# Tuning a nanobody against a bacterial histidine kinase

The target is a histidine kinase from Bacillaceae, or possibly one domain of it, and the binder is a 115-residue nanobody.

Target: MANIDQIREWKQTVYPVLASKVEEFHLIGYDTATIEEVWECLIAKLERKKEVYKLHQLVAAIFNLSVNEYMNWLTISAYTGPNSLESNILLGSEEEK

Starting design: QVQLVESGGGLVQAGGSLRLSCAASGFSVDVFVAYWYRQAPGKEREWVAAIVLGADIPEYADSVKGRFTISRDNAKNTVYLQMNSLKPEDTAVYYCYVLNGGSYWGQGTQVTVSA

Computed backbone of the complex, before any changes:
Amino acid sequence: MANIDQIREWKQTVYPVLASKVEEFHLIGYDTATIEEVWECLIAKLERKKEVYKLHQLVAAIFNLSVNEYMNWLTISAYTGPNSLESNILLGSEEEK
Amino acid sequence: QVQLVESGGGLVQAGGSLRLSCAASGFSVDVFVAYWYRQAPGKEREWVAAIVLGADIPEYADSVKGRFTISRDNAKNTVYLQMNSLKPEDTAVYYCYVLNGGSYWGQGTQVTVSA
Repeated sequence: MANIDQIREWKQTVYPVLASKVEEFHLIGYDTATIEEVWECLIAKLERKKEVYKLHQLVAAIFNLSVNEYMNWLTISAYTGPNSLESNILLGSEEEK
Repeated sequence: QVQLVESGGGLVQAGGSLRLSCAASGFSVDVFVAYWYRQAPGKEREWVAAIVLGADIPEYADSVKGRFTISRDNAKNTVYLQMNSLKPEDTAVYYCYVLNGGSYWGQGTQVTVSA
């Protein structure tokens, strides 16, 4: 059974792969990328796909995560994510009908 | 430069065993995942086994689970595939594949299982 809770338990197992990806992003000019941001970007991608089969596939997904995907996610998170509550936009209006 | 050299292939009777080796050289960073793939004549290359290095967690395709074992020897920088209870359907060229800052394929080793 592949679910997000199981994938989150693998974070420590794949931590070296995450570190390598972040270093890759730093080398191409994205100096502010962090392991936490890359991890959450990956998690969001996997949640939308609702597909996680095996650990080696998680490693490959991290390895293949592009800077374009990361930047797109970062942009979307700035407009619609939890941190928009306090930074630029009051998100509390989501309680509509 | 990363180089992968497979060995250990050959001809074997059904029910027999072979052990494949993939010797790796030239790594500048630790290998993250090592794989075995195979390709039978006229078919697409298919995944057989993987080992996630560091955690040392093996994973297998359903067709080989219980018969094949992937492992590695860190001291020799070598990945193995122990193949037991071989079947004619296992006949293929077997390829080592490694994810390590880039992706690398070996040249393959032939395994032929006679009935």

All structures and binding effects here are computed rather than measured, and they may be mistaken. Residues are numbered sequentially along each chain, without an antibody numbering scheme.

The nanobody sits on a mostly helical surface. Its Tyr35, Trp47, Ala50, Val52 and Glu59 gather around target His56, while its Val33 and Ile57 touch target Val59 and Leu55, respectively. Phe32 in CDR1 covers target Pro16, Val17 and Ser20, and Leu99 in CDR3 reaches target Ala60 and Phe63. Each design makes one change to the parent sequence, the best so far, and is compared with it.

Design 1. Glu59Asp shortens a CDR2 residue that packs against target Lys54, Leu55 and His56 and hydrogen-bonds to the backbone of the latter two. By the model's reckoning, the variant is a weaker binder than the parent sequence. No reliable pose emerges. Aspartate keeps the charge but probably cannot reach those backbone partners.

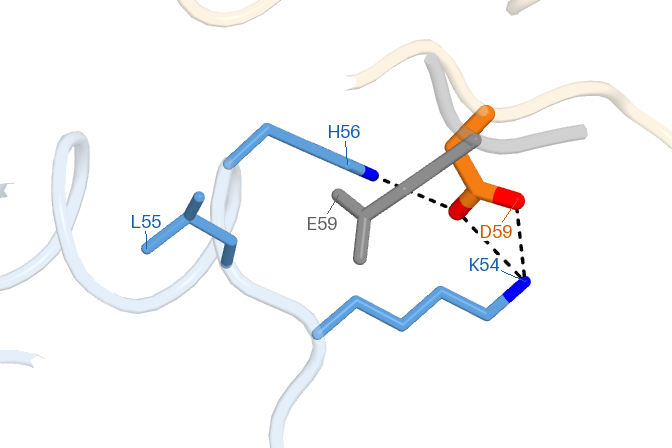
Glu59Asp beside target Lys54, Leu55 and His56, with the old side chain gray, the new one orange and target residues blue. Dashes in these pictures mark polar contacts in a single prediction; a bond that most other predictions lack is treated as absent in the text.

Design 2. Leu99Glu puts an acid in CDR3, where leucine touches target Ala60 and Phe63. If it is applied, binding is predicted to stay about flat, so the parent sequence stays. Glutamate keeps the Phe63 contact but loses Ala60, and binder Tyr35 drops a hydrogen bond to target His56. Leucine itself seems dispensable.

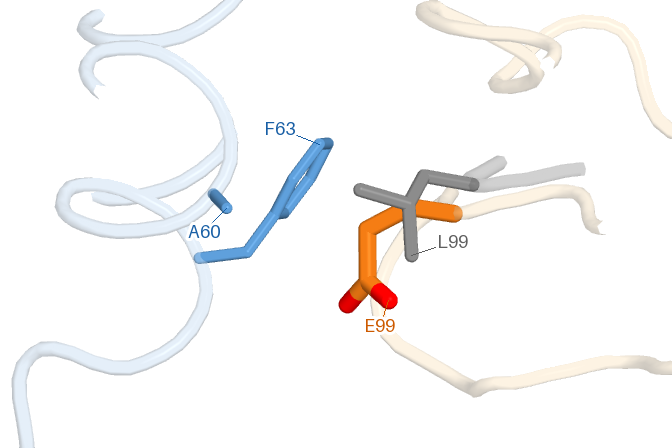
Leu99Glu with target Ala60 and Phe63.

Design 3. Ala50Tyr enlarges a CDR2 residue lying against target His56. Taken on its own, it appears to disfavor binding in the model. The complex has no dependable pose, perhaps because a ring cannot fit in the crowded space around the histidine.

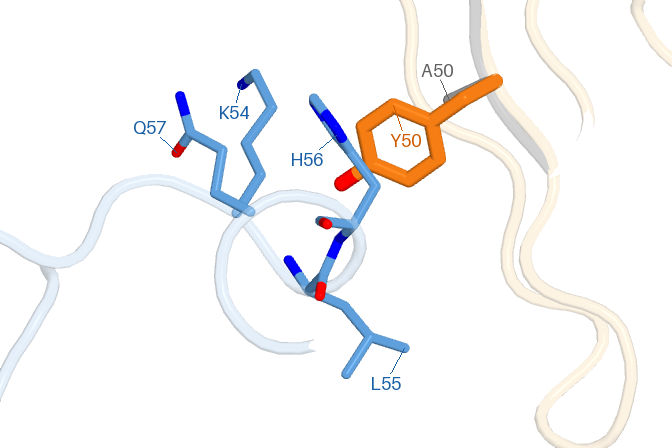
Ala50Tyr, overlaid on the parent's pose, with target Lys54, Leu55, His56 and Gln57.

Design 4. Glu59Tyr puts an aromatic ring in place of the glutamate that holds the backbone of target Leu55 and His56. The model rates this variant a weaker binder than the parent sequence and cannot place it confidently. Together with the aspartate result, this suggests that both glutamate's length and its carboxylate matter.

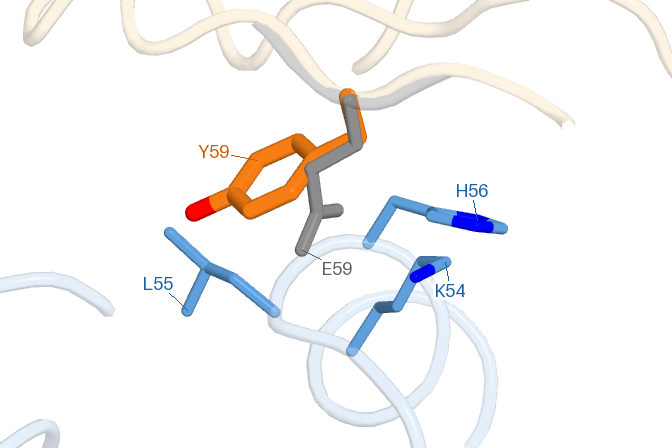
Glu59Tyr, overlaid on the parent's pose, with target Lys54, Leu55 and His56.

Design 5. Leu99Arg brings a long, basic side chain to the CDR3 position touching target Ala60 and Phe63. With this change, binding is expected to go up, and the design becomes the parent sequence. Arginine still packs against Phe63 and adds a hydrogen bond to target Asn64. Its greasy stem and hydrogen-donating tip likely suit this mixed surface.

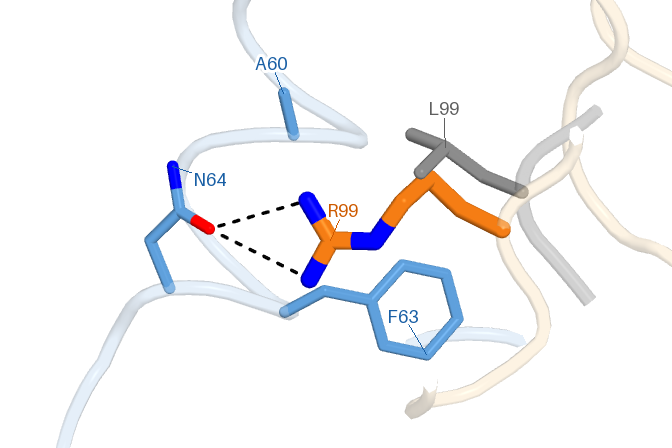
Leu99Arg with target Ala60, Phe63 and Asn64.

Design 6. Asn100Arg alters the next CDR3 residue, which only grazes target Ser20 and Phe63. On its own, it appears to hurt predicted binding. No trustworthy pose results, so contacts offer no explanation, but a longer side chain may unsettle the loop.

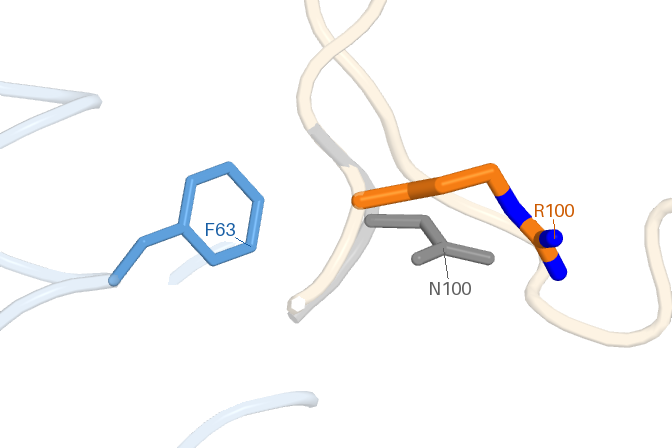
Asn100Arg near target Phe63.

Design 7. Tyr35Arg replaces a CDR1 tyrosine that packs against target His56 and hydrogen-bonds to its backbone and side chain. By the model's reckoning, the variant is a far weaker binder than the parent sequence. It finds no convincing pose. Flexible, charged arginine probably cannot reproduce a hydroxyl held in place by a rigid ring.

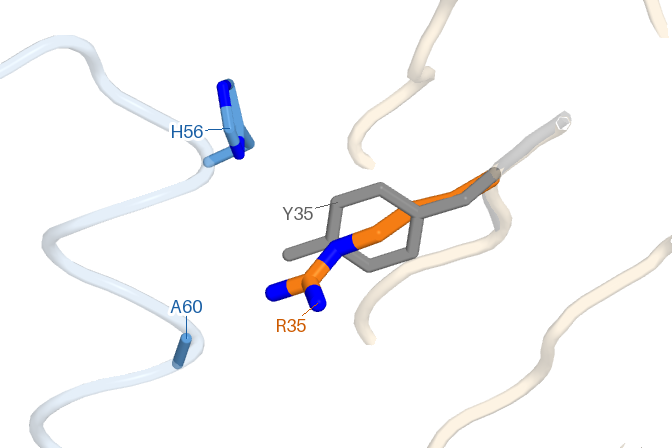
Tyr35Arg, overlaid on the parent's pose, with target His56 and Ala60.

Design 8. Phe32Met changes the CDR1 ring that, in the current parent, spans target Pro16, Val17, Ser20 and Phe63. If it is made, predicted binding goes down. Methionine keeps the hydrophobic partners but loses Ser20, suggesting that a broad ring covers this patch better.

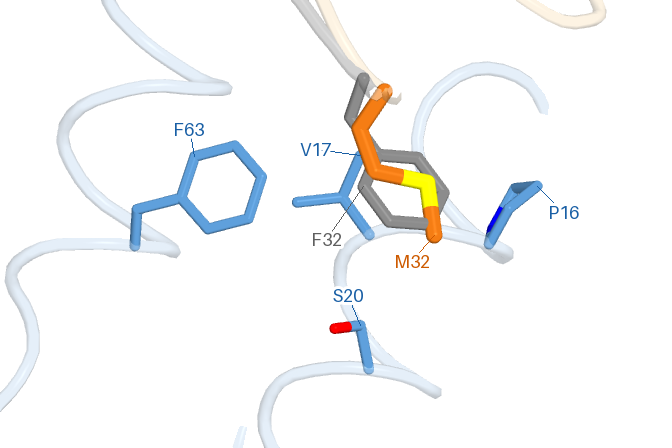
Phe32Met with target Pro16, Val17, Ser20 and Phe63.

Design 9. Gly101Thr adds a side chain at a CDR3 position that just brushes target Phe63. Taken alone, it appears to favor binding in the model, and it joins Arg99 in the parent sequence. Threonine packs against target Glu24, which plausibly helps by extending the interface.

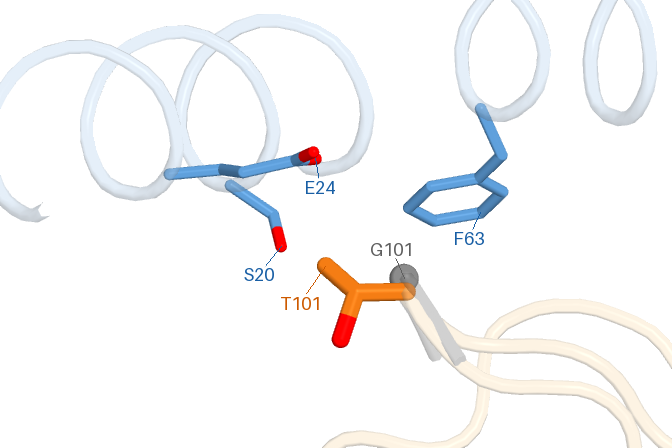
Gly101Thr with target Ser20, Glu24 and Phe63.

Design 10. Asn100Arg returns, now beside Thr101, with the asparagine in faint contact with target Phe63. The variant is computed to be a much weaker binder than the parent sequence. Again the pose is uncertain, and the new neighbor does not appear to make room for arginine.

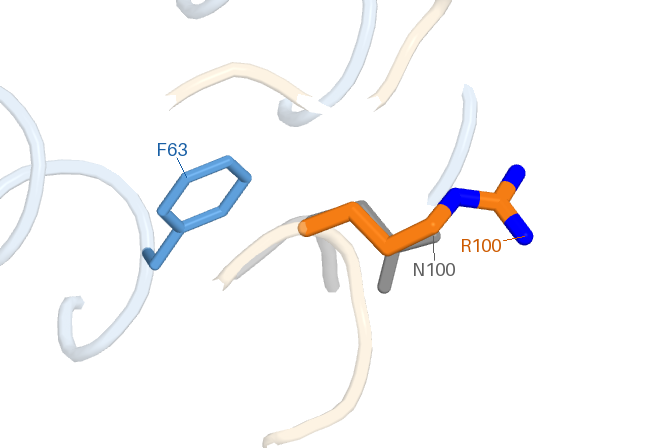
Asn100Arg in the Thr101 background, near target Phe63.

Design 11. Ala55Leu enlarges a CDR2 residue that skims target Thr13. If it is applied, binding is predicted to fall sharply. Leucine does pack against Thr13, but binder Thr101 loses target Glu24. The added bulk may shift the nanobody, gaining one contact at the expense of a better one.

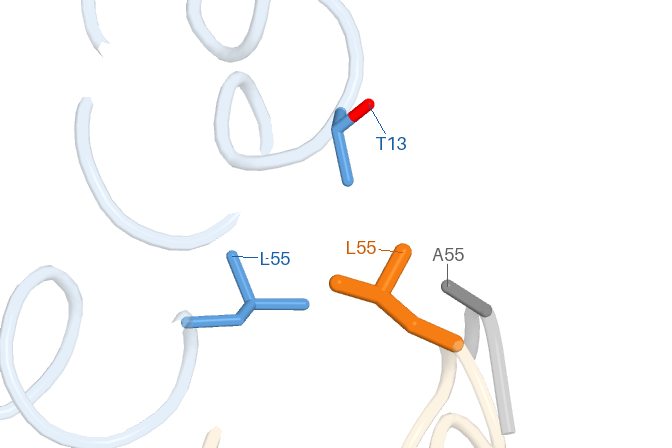
Binder change Ala55Leu with the target's Thr13 and Leu55.

Design 12. Arg99Glu reverses the charge of the residue that touches target Phe63 and hydrogen-bonds to Asn64. By itself, it appears to strongly disfavor modelled binding. Glutamate packs against Ala60 and Phe63 without the Asn64 bond. Binder Phe32 also leaves target Pro16, Val17 and Ser20, while binder Val31 picks up Pro16. Glutamate matched leucine earlier, but against arginine it seems to cost both a polar anchor and the seating of CDR1.

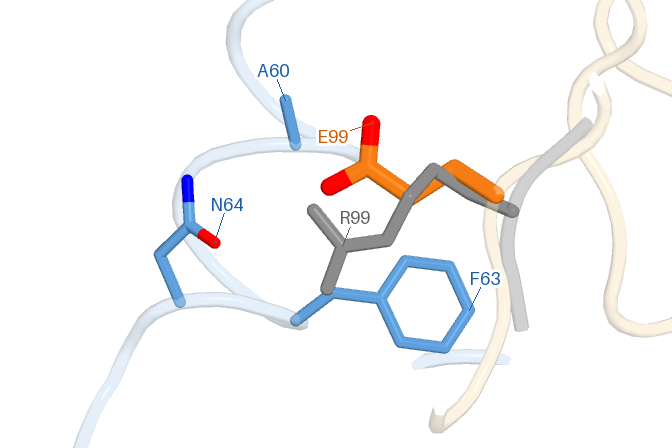
Arg99Glu with target Ala60, Phe63 and Asn64.

Design 13. Asn100Gln lengthens the amide that grazes target Phe63 by one carbon. The model judges the variant a far weaker binder than the parent sequence. Glutamine makes the same faint contact, while binder Tyr35 loses a hydrogen bond to target His56 and Thr101 leaves target Glu24. Since even a neutral replacement suffers, asparagine may be supporting the loop's shape.

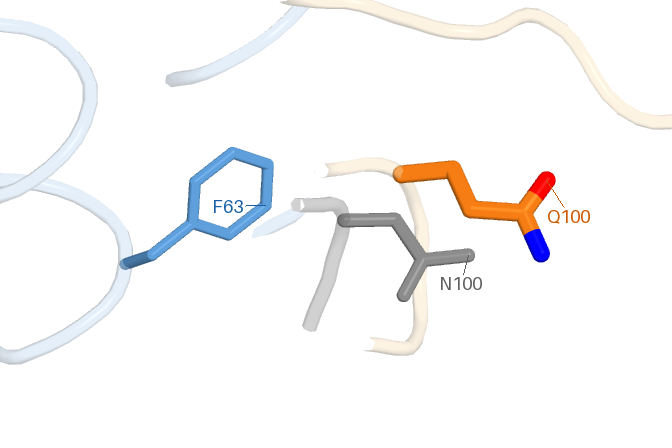
Asn100Gln near target Phe63.

Design 14. Thr101Ser removes a methyl group from the residue resting against target Glu24. With it, binding is predicted to rise, and this becomes the parent sequence. Serine hydrogen-bonds to Glu24, although binder Arg99 stops packing against target Phe63. The smaller side chain probably aims its hydroxyl at the carboxylate more easily.

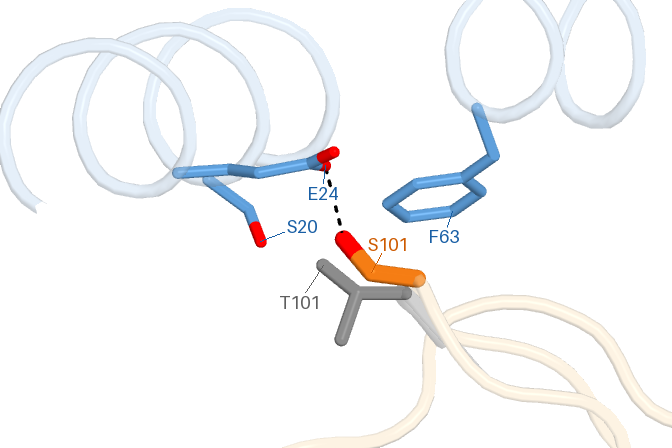
Thr101Ser with target Ser20, Glu24 and Phe63.

Design 15. Val33Ile adds a carbon to the CDR1 residue touching target Val59. Taken on its own, it appears to reduce predicted binding. Isoleucine keeps Val59 and reaches target His56, and binder Arg99 regains target Phe63. However, binder Tyr35 loses a hydrogen bond to His56 and binder Val52 stops touching the histidine, which suggests crowding.

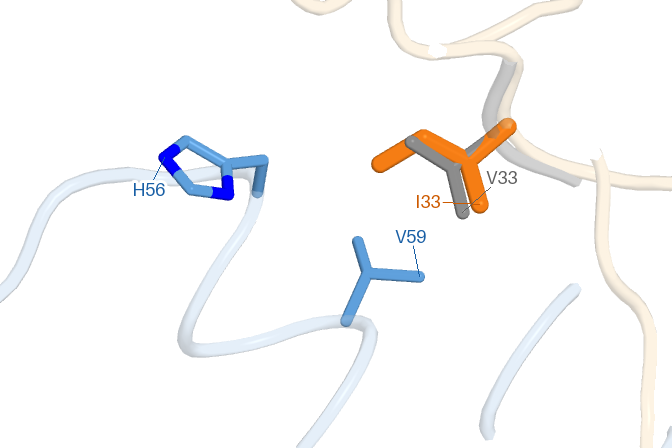
Val33Ile with target His56 and Val59.

Design 16. Gly54Met adds a long side chain at a CDR2 position with no lasting target contact. By the model's reckoning, the variant binds about as well as the parent sequence, which is retained. Methionine packs against target Val14 and Val17, and binder Arg99 and Ser101 both touch target Phe63. Meanwhile, binder Val52 leaves target Val59 and Ser101 loses its bond to Glu24, so gains and losses may cancel.

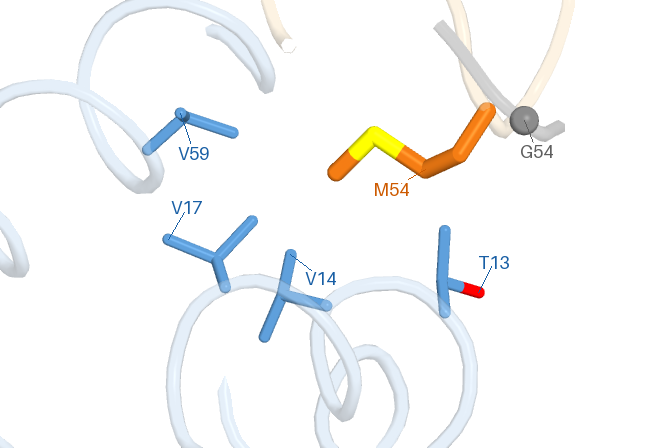
Gly54Met with target Thr13, Val14, Val17 and Val59.

Design 17. Asn100Arg is made next to Ser101, where the asparagine still only brushes target Phe63. If it is applied here, binding is expected to drop steeply. The model again settles on no clear pose, consistent with a loop that depends on asparagine whichever neighbor follows it.

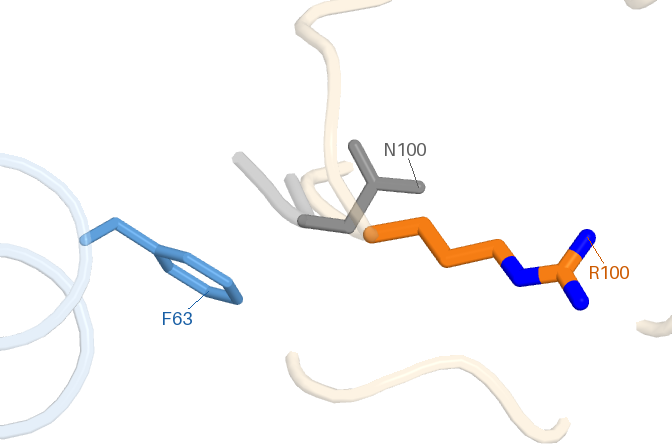
Asn100Arg in the Ser101 background, near target Phe63.

Design 18. Tyr35Phe removes only the hydroxyl from the ring that packs against and hydrogen-bonds to target His56. This change alone appears to weaken computed binding greatly. The ring still packs, but its hydrogen bonds vanish, and a new one from binder Glu59 to His56 does not compensate. This points to the hydroxyl as a key part of the anchor.

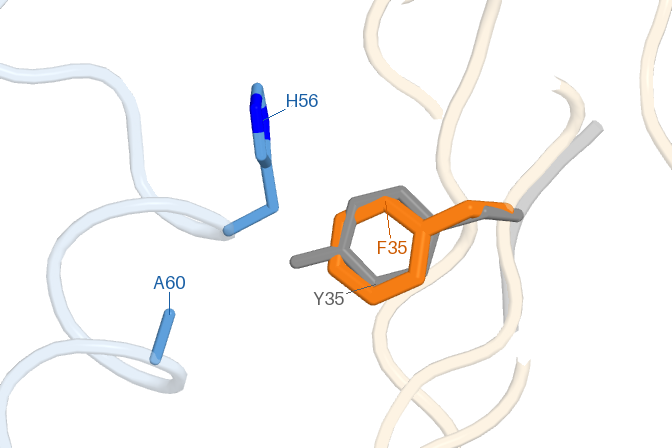
Tyr35Phe with target His56 and Ala60.

Design 19. Phe32Leu puts a branched aliphatic side chain in place of the ring over target Pro16, Val17, Ser20 and Phe63. The variant is predicted to be a much weaker binder than the parent sequence. Like methionine, leucine loses Ser20. Binder Arg99 regains Phe63, but Val52 leaves target His56, Tyr35 loses a hydrogen bond to it, and Ser101 loses its bond to Glu24. The ring likely helps seat the whole nanobody.

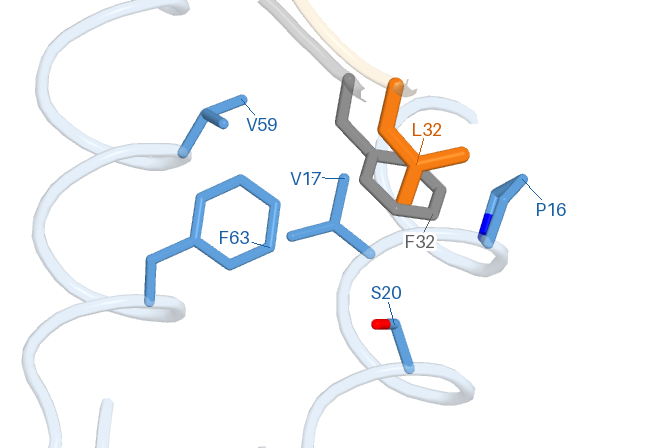
Phe32Leu with target Pro16, Val17, Ser20, Val59 and Phe63.

The best overall is design 14, which differs from the start by Leu99Arg and Gly101Ser. It is predicted to bind far better than the starting design, with moderate confidence in the modelled interface.

Final design: QVQLVESGGGLVQAGGSLRLSCAASGFSVDVFVAYWYRQAPGKEREWVAAIVLGADIPEYADSVKGRFTISRDNAKNTVYLQMNSLKPEDTAVYYCYVRNSGSYWGQGTQVTVSA

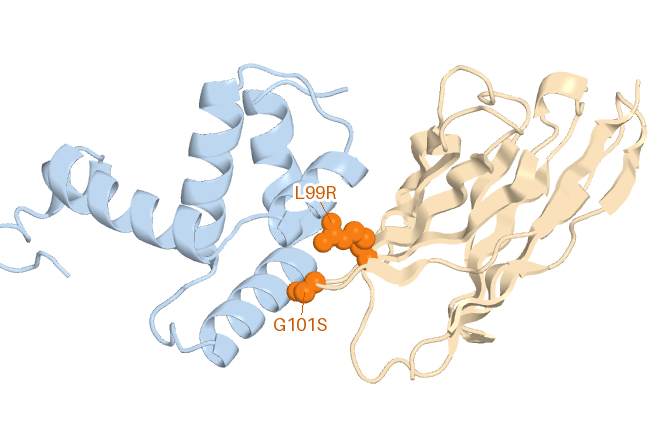
The final complex, with the target pale blue, the binder pale orange and side chains that differ from the start as orange spheres.

On this target, the predictions favor a snug fit around His56. That means tyrosine with its hydroxyl at binder position 35, glutamate at 59 to reach the target backbone, and compact residues at 33 and 50. Binder Trp47, Val52 and Ile57 complete this region, though none is varied here. The target patch of Pro16, Val17, Ser20 and Phe63 prefers phenylalanine at binder position 32 over methionine or leucine.

The predicted gains come from CDR3 hydrogen-bond donors: arginine at 99 for target Asn64 and serine at 101 for target Glu24, with asparagine kept between them. The predictions argue against longer side chains at 100, an acid in place of Arg99, and extra bulk at binder positions 33, 50 and 55. Bulk at binder position 54 is tolerated but brings no predicted gain, so a new contact is worth judging by what it displaces.